# Shaping a nanobody against a fungal Ecp2 domain

Target, an Ecp2 effector protein domain-containing protein from sordariomyceta: MQFWALLTAVMATVVSAFPLEAAEDTGVTFYEHVNFAGYHYTIPSINRCWPMPQTISQKVSSVRFSRSGVSCAVFRNRSCLPPVLYAGIRETIRDLHLIGIGDEVGSVFCSGINRDDALNEEWLDGWL

Starting nanobody: EVQLVESGGGLVQAGGSLRLSCVASGISLKNSLVAWYRQPPGNERDWVATIFGDDTNYADSVKGRFTVSRDNAKNTLYLQMNSLEPEDTATYYCWDLIRDIWGQGTLVTVSS

Folding the sequences together gives this model.
């Protein structure tokens, strides 16, 4: 009687079947306040433009990288259009005001920068 | 290591055309965010054009005259410059915005 709607809900057993949603957490998270506080947004994937959610657009004050091998360019507009606000962000920054871009980020484009892009693998390493 | 190398600059008369190339090594330009900038003598670098994926954007001063394109098989970015004017005189650079890597530049001189 229960149907297989559970084919959709039960990831409780976790990795029962390969979930359709790949775990492509980029490890790049933008925060409303300095020191990783307030509302936050982890970008869903690399190699495309992601606008900041309205909740933190133009409020972003810190960024956390939970893995290496990813570099980002950020823009004031929401469409990753020049001029670039800051290029080559590749490490955690606790206070974006210290590099002159606090409260200015409206969009981001990230990509892999090292030889092999092991985004998911490095994510696991970052947690270990 | 990662390298961007521009070429194709030179002396050209106003109204003429040039095509610049930016050859990348150590990275793939496919799916990168790459731009052309130029630095006129004695001035700051100015944005010219950007390409990522199939999306291109141009500074107002070059729209309709310049075209950016990419050849993924050659890992090369191009800037086709038509109807050149003396104000286009500059050193032209390609820039990978994601990795913050610049080429060394190629000089374009447009004579009147």

The site lies mainly on the target's strands and loops. It offers hydrophobic residues such as Phe75, Val84 and Phe109, alongside polar ones such as Asn47, Ser71, Arg90 and Ser111.

All structures and outcomes here are computed predictions, untested by experiment. Numbering runs sequentially along each chain, with no antibody scheme. Each design makes one mutation in the parent sequence, the best nanobody so far, and replaces it only by improving on it.

## 1. N31G

Is the effect of N31G, in CDR1, on predicted affinity positive, negative or null? Negative. Glycine removes an amide side chain and loosens the backbone, but neither nanobody can be placed reliably on the target, so contacts offer no explanation.

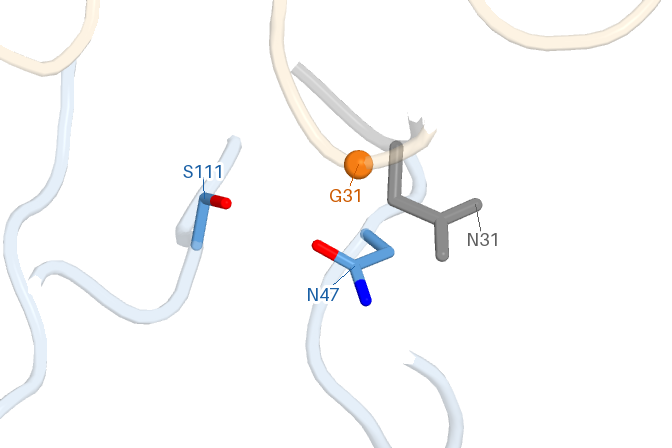
N31G near target Asn47 and Ser111, with the old side chain gray, the new one orange and target residues blue. These views use one predicted model apiece and draw its polar contacts as dashes; only those that persist from model to model count as bonds in the text.

## 2. R99V

Which is predicted to bind more strongly, R99V in CDR3 or the parent sequence? Neither; they look equivalent. Val99 is modelled against the target's Ile113, its backbone hydrogen-bonded to target Arg90. The parent's placement is too uncertain for comparison, and Arg99 stays.

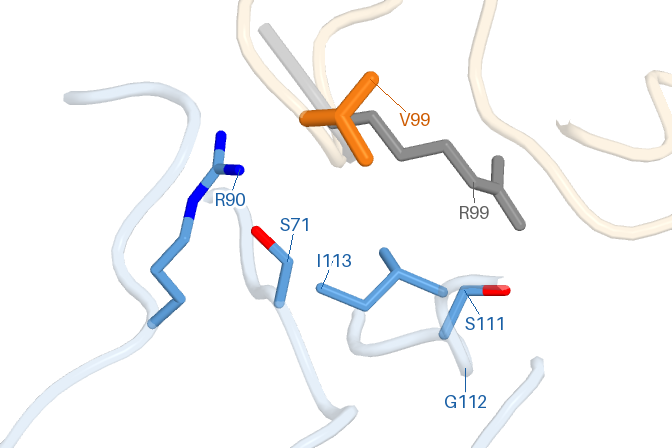
R99V with target Arg90, Ser111 and Ile113.

## 3. L97V

Does L97V, also in CDR3, hurt predicted binding? No, it is essentially unchanged. Valine is shorter but still hydrophobic. With neither version settling convincingly on the target, we learn little about the space available here.

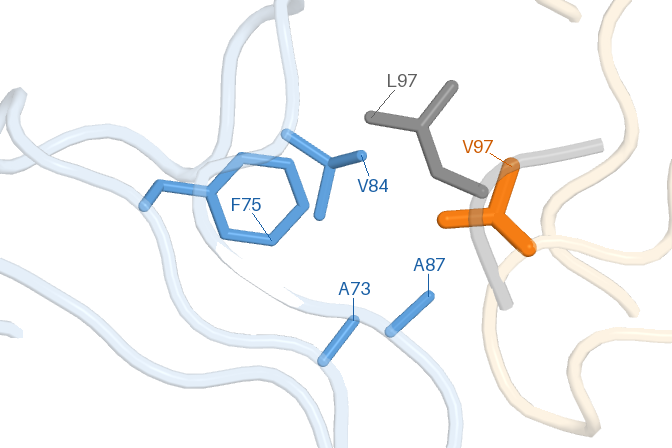
L97V with target Ala73, Phe75 and Val84.

## 4. F52M

What does F52M, in CDR2, do to predicted affinity? It raises it greatly. The nanobody now has a credible placement, with Met52 resting against the target's Cys49, Cys80 and Phe109. A flexible, unbranched side chain may fit this sulfur-rich, hydrophobic patch better than a rigid ring. This design becomes the parent sequence.

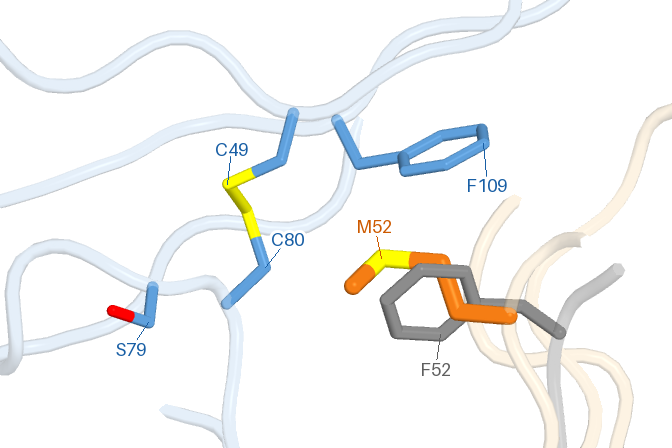
F52M with target Cys49, Cys80 and Phe109.

## 5. N31G

With Met52 in place, which should bind more strongly, N31G or the parent sequence? The parent. Its Asn31 lies against target Asn47 and makes a backbone hydrogen bond to target Ser111, whereas glycine only grazes target Asn47 and Phe109.

CDR3 changes too. Leu97 loses its contact with target Val84 and its backbone bond to target Gly88, and Arg99 loses its bond to target Ser111. The cost may therefore be spread across both loops.

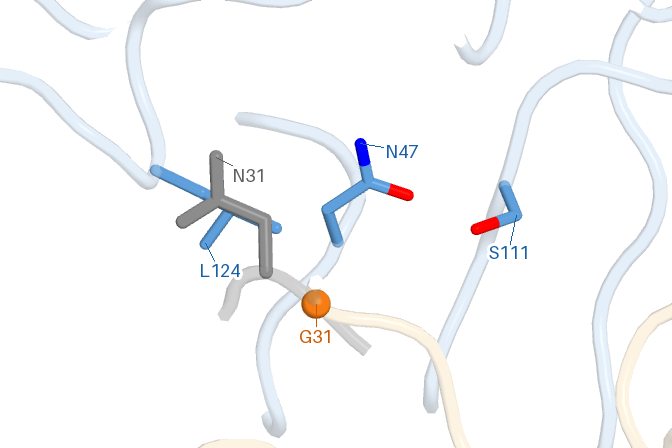
N31G with target Asn47 and Ser111.

## 6. R99P

Is R99P expected to hurt binding? Yes, badly. The nanobody's Arg99 hydrogen-bonds through its backbone to target Arg90, and also bonds to target Ser111 and the backbone of Gly112. With proline, no reliable binding position remains. Proline has neither a backbone NH nor a polar side chain, and it restricts the loop's shape; any of these could contribute.

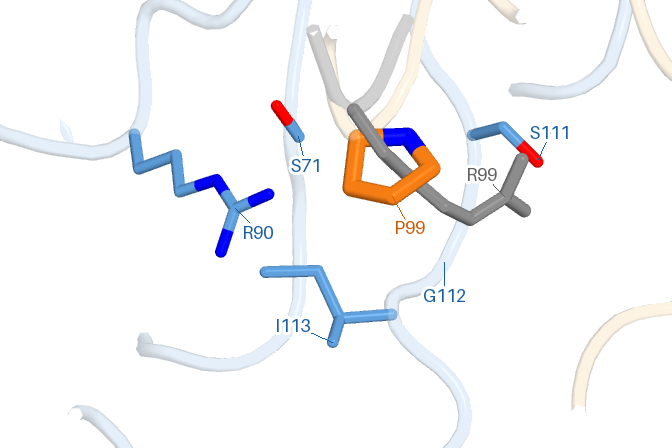
R99P, overlaid on the earlier pose, with target Arg90, Ser111 and Gly112.

## 7. D100N

Is the predicted effect of D100N, in CDR3, positive, negative or null? Positive. Both side chains touch target Ala87, but the nanobody shifts and its Arg99 gives up the bond to target Ser111. The contacts do not explain the gain, though a neutral amide may be easier than a charge to place beside a nonpolar residue. Asn100 joins Met52 in the parent sequence.

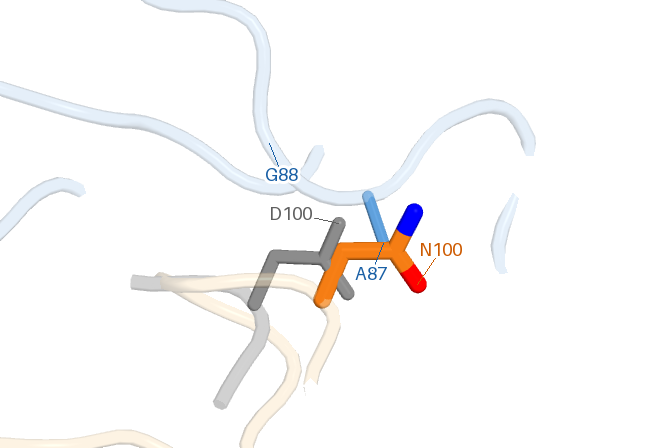
D100N with target Ala87 and Gly88.

## 8. L33I

Between L33I, in CDR1, and the parent sequence, which is modelled as the stronger binder? The parent. Both isomers meet the target's Phe75 and Phe109. With isoleucine, however, the nanobody moves: its Asn57 leaves target Leu81, and its Leu97 loses the backbone bond to target Gly88. Branching closer to the backbone probably changes how the loop sits on those aromatic rings.

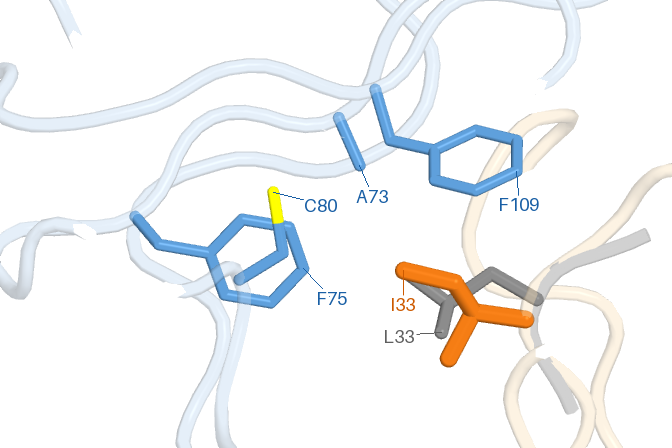
L33I with target Phe75 and Phe109.

## 9. N100S

Does N100S weaken predicted binding? Yes, severely. Serine still touches target Ala87, but the binder shifts. Its Gly26 gains a backbone bond to target Asn114 and its Thr50 meets target Pro82, while its Ile98 leaves target Cys110. Being neutral and polar is evidently insufficient at position 100; asparagine's size and shape may matter too.

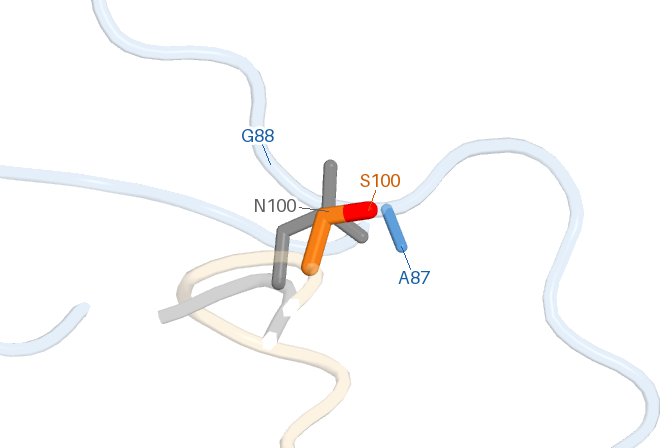
N100S with target Ala87 and Gly88.

## 10. N31G

With both Met52 and Asn100 present, is N31G positive, negative or null for predicted affinity? Null. Asn31 again contacts target Asn47 and bonds through its backbone to target Ser111, while glycine merely brushes these and target Phe109. This time no losses appear elsewhere, which may be why the mutation is tolerated. Its cost depends on the surrounding sequence, and without a gain, Asn31 stays.

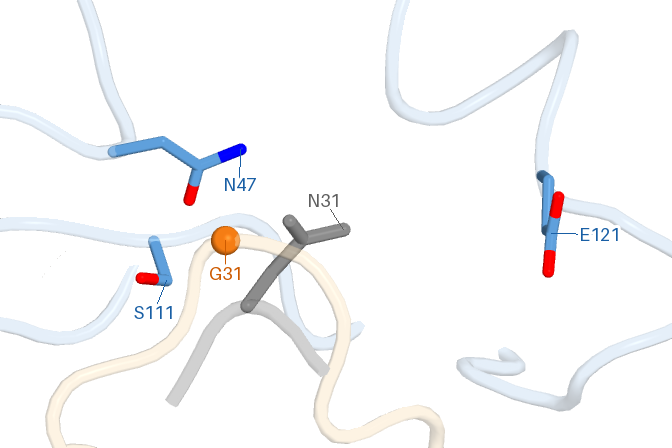
N31G with target Asn47, Ser111 and Glu121.

## 11. R99H

Which is expected to hold the target more tightly, R99H or the parent sequence? The parent. Histidine keeps arginine's contact with target Ile113 but lacks its hydrogen bond to the backbone of target Gly112. The shorter ring probably cannot reach that partner. Valine also lacked this bond without penalty, but it was compared with a parent that had no settled interface.

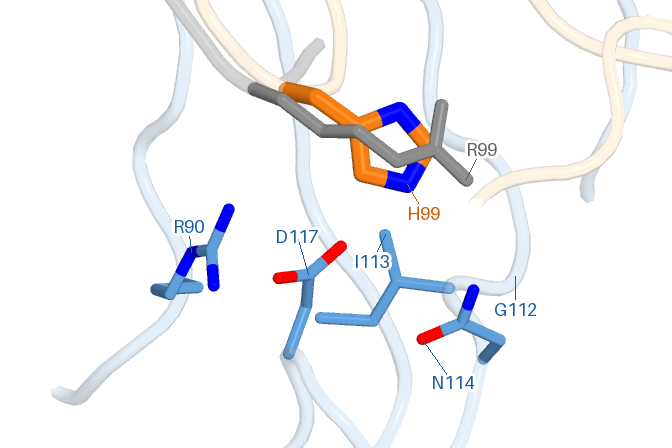
R99H with target Gly112 and Ile113.

## 12. N100L

Does N100L hurt binding in the prediction? Yes, greatly. Leucine retains target Ala87 and adds target Asn120 and Leu124, while the nanobody's Trp102 reaches target Trp123. But as the binder shifts, its Trp95 leaves target Val84 and Ala87, and its Leu97 leaves target Phe75. The new hydrophobic contacts seem a poor exchange for those on the strands.

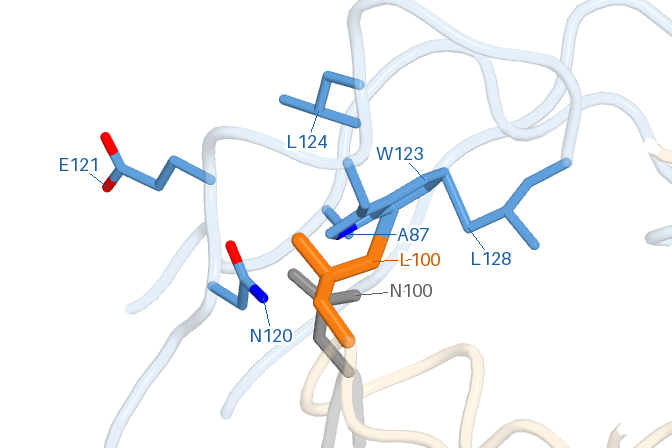
N100L with target Ala87, Asn120, Trp123 and Leu124.

## 13. N31S

Is the computed effect of N31S on affinity positive, negative or null? Strongly negative. Yet serine, like asparagine, touches target Asn47 and makes the backbone bond to target Ser111. These contacts cannot explain the drop. Nor can smaller size alone, since glycine was tolerated in this same parent.

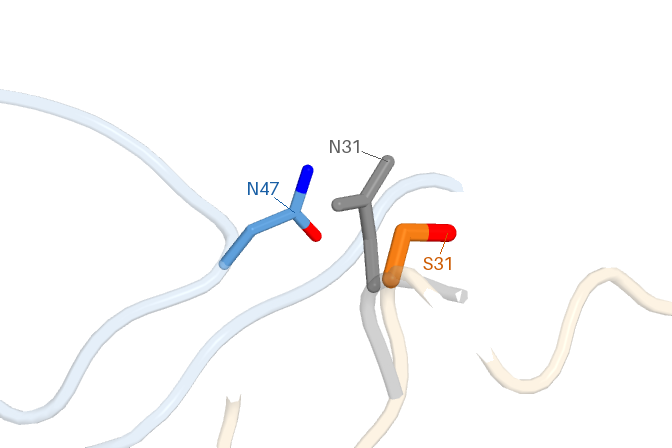
N31S beside target Asn47.

## 14. I98G

Rank I98G, in CDR3, against the parent sequence: which is predicted to bind more strongly? The variant. Glycine gives up isoleucine's packing against target Ser71, Phe109, Cys110 and Ser111, but preserves the backbone hydrogen bond to Ser71.

Other nanobody residues readjust. Asn31 meets target Glu121 and loses its bond to target Ser111, which Arg99 now leans against. Met52 trades target Cys80 for Cys49, and Leu97 leaves target Val84. Removing bulk or freeing the backbone may let the loops seat more comfortably. Gly98 enters the parent sequence.

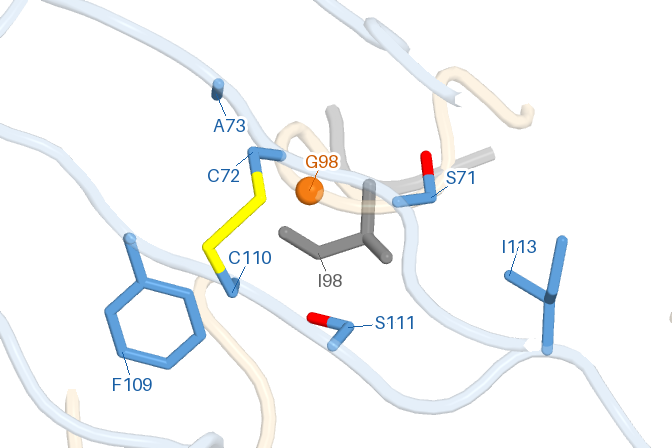
I98G with target Ser71, Phe109, Cys110 and Ser111.

## 15. R99G

Would R99G be expected to hurt binding? Yes, by a wide margin. The backbone bond to target Arg90 survives, but arginine's contacts with target Ser111 and Ile113 disappear, along with its bond to the Gly112 backbone. Position 99 therefore seems to need its side chain in this interface. Adjacent glycines may also leave CDR3 too flexible.

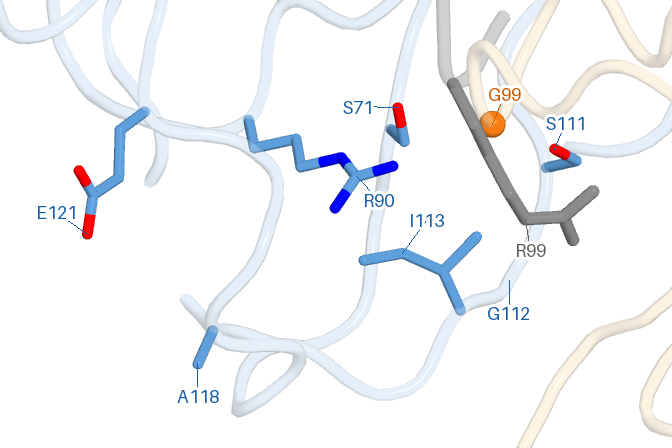
R99G with target Arg90, Ser111, Gly112 and Ile113.

## 16. L97K

Is L97K positive, negative or null for predicted affinity? Sharply negative. The nanobody's Leu97 rests on target Phe75, and with lysine the binder can no longer be placed dependably. Burying a charged group in this hydrophobic area is probably costly, a problem that valine never posed.

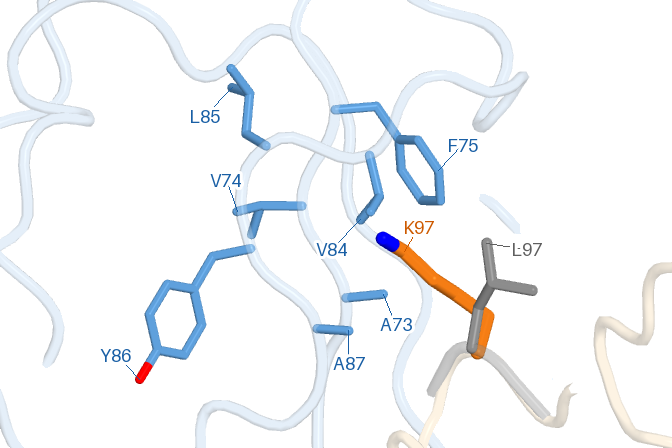
L97K, overlaid on the earlier pose, with target Ala73, Phe75 and Val84.

## What this target wants

The best design overall is design 14, carrying F52M, I98G and D100N. It has a confidently modelled interface and is predicted to bind far better than the start.

Final nanobody: EVQLVESGGGLVQAGGSLRLSCVASGISLKNSLVAWYRQPPGNERDWVATIMGDDTNYADSVKGRFTVSRDNAKNTLYLQMNSLEPEDTATYYCWDLGRNIWGQGTLVTVSS

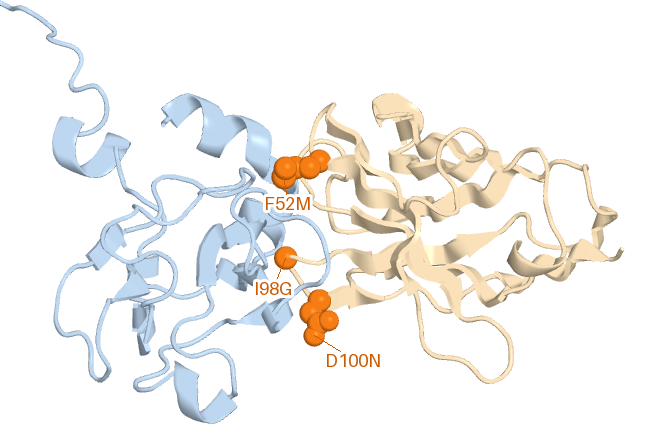
The final complex, with the target pale blue, the binder pale orange and the mutated side chains as orange spheres.

The predictions favor hydrophobic side chains of particular shapes over the target's nonpolar surface: flexible Met52 against Cys49 and Phe109, Leu33 against Phe75 and Phe109, and Leu97 against Phe75. The nanobody's Trp95 covers target Val84 and Ala87, while its framework Trp47 and CDR2 Asn57 meet target Pro82 and Leu81, respectively, though these positions were never varied.

In CDR3, they favor glycine at 98, bonding through its backbone to target Ser71. Next comes a long, hydrogen-bonding arginine at 99, engaging target Arg90 and Ser111 through Ile113, then a neutral amide at 100 beside target Ala87. In CDR1, asparagine is the safest choice tried at 31, next to target Asn47 and Glu121.

They disfavor serine at 31, isoleucine at 33, a return to phenylalanine at 52, lysine at 97, proline, histidine or glycine at 99, and aspartate, serine or leucine at 100. Above all, they favor keeping the whole interface well seated over adding contacts at any one residue.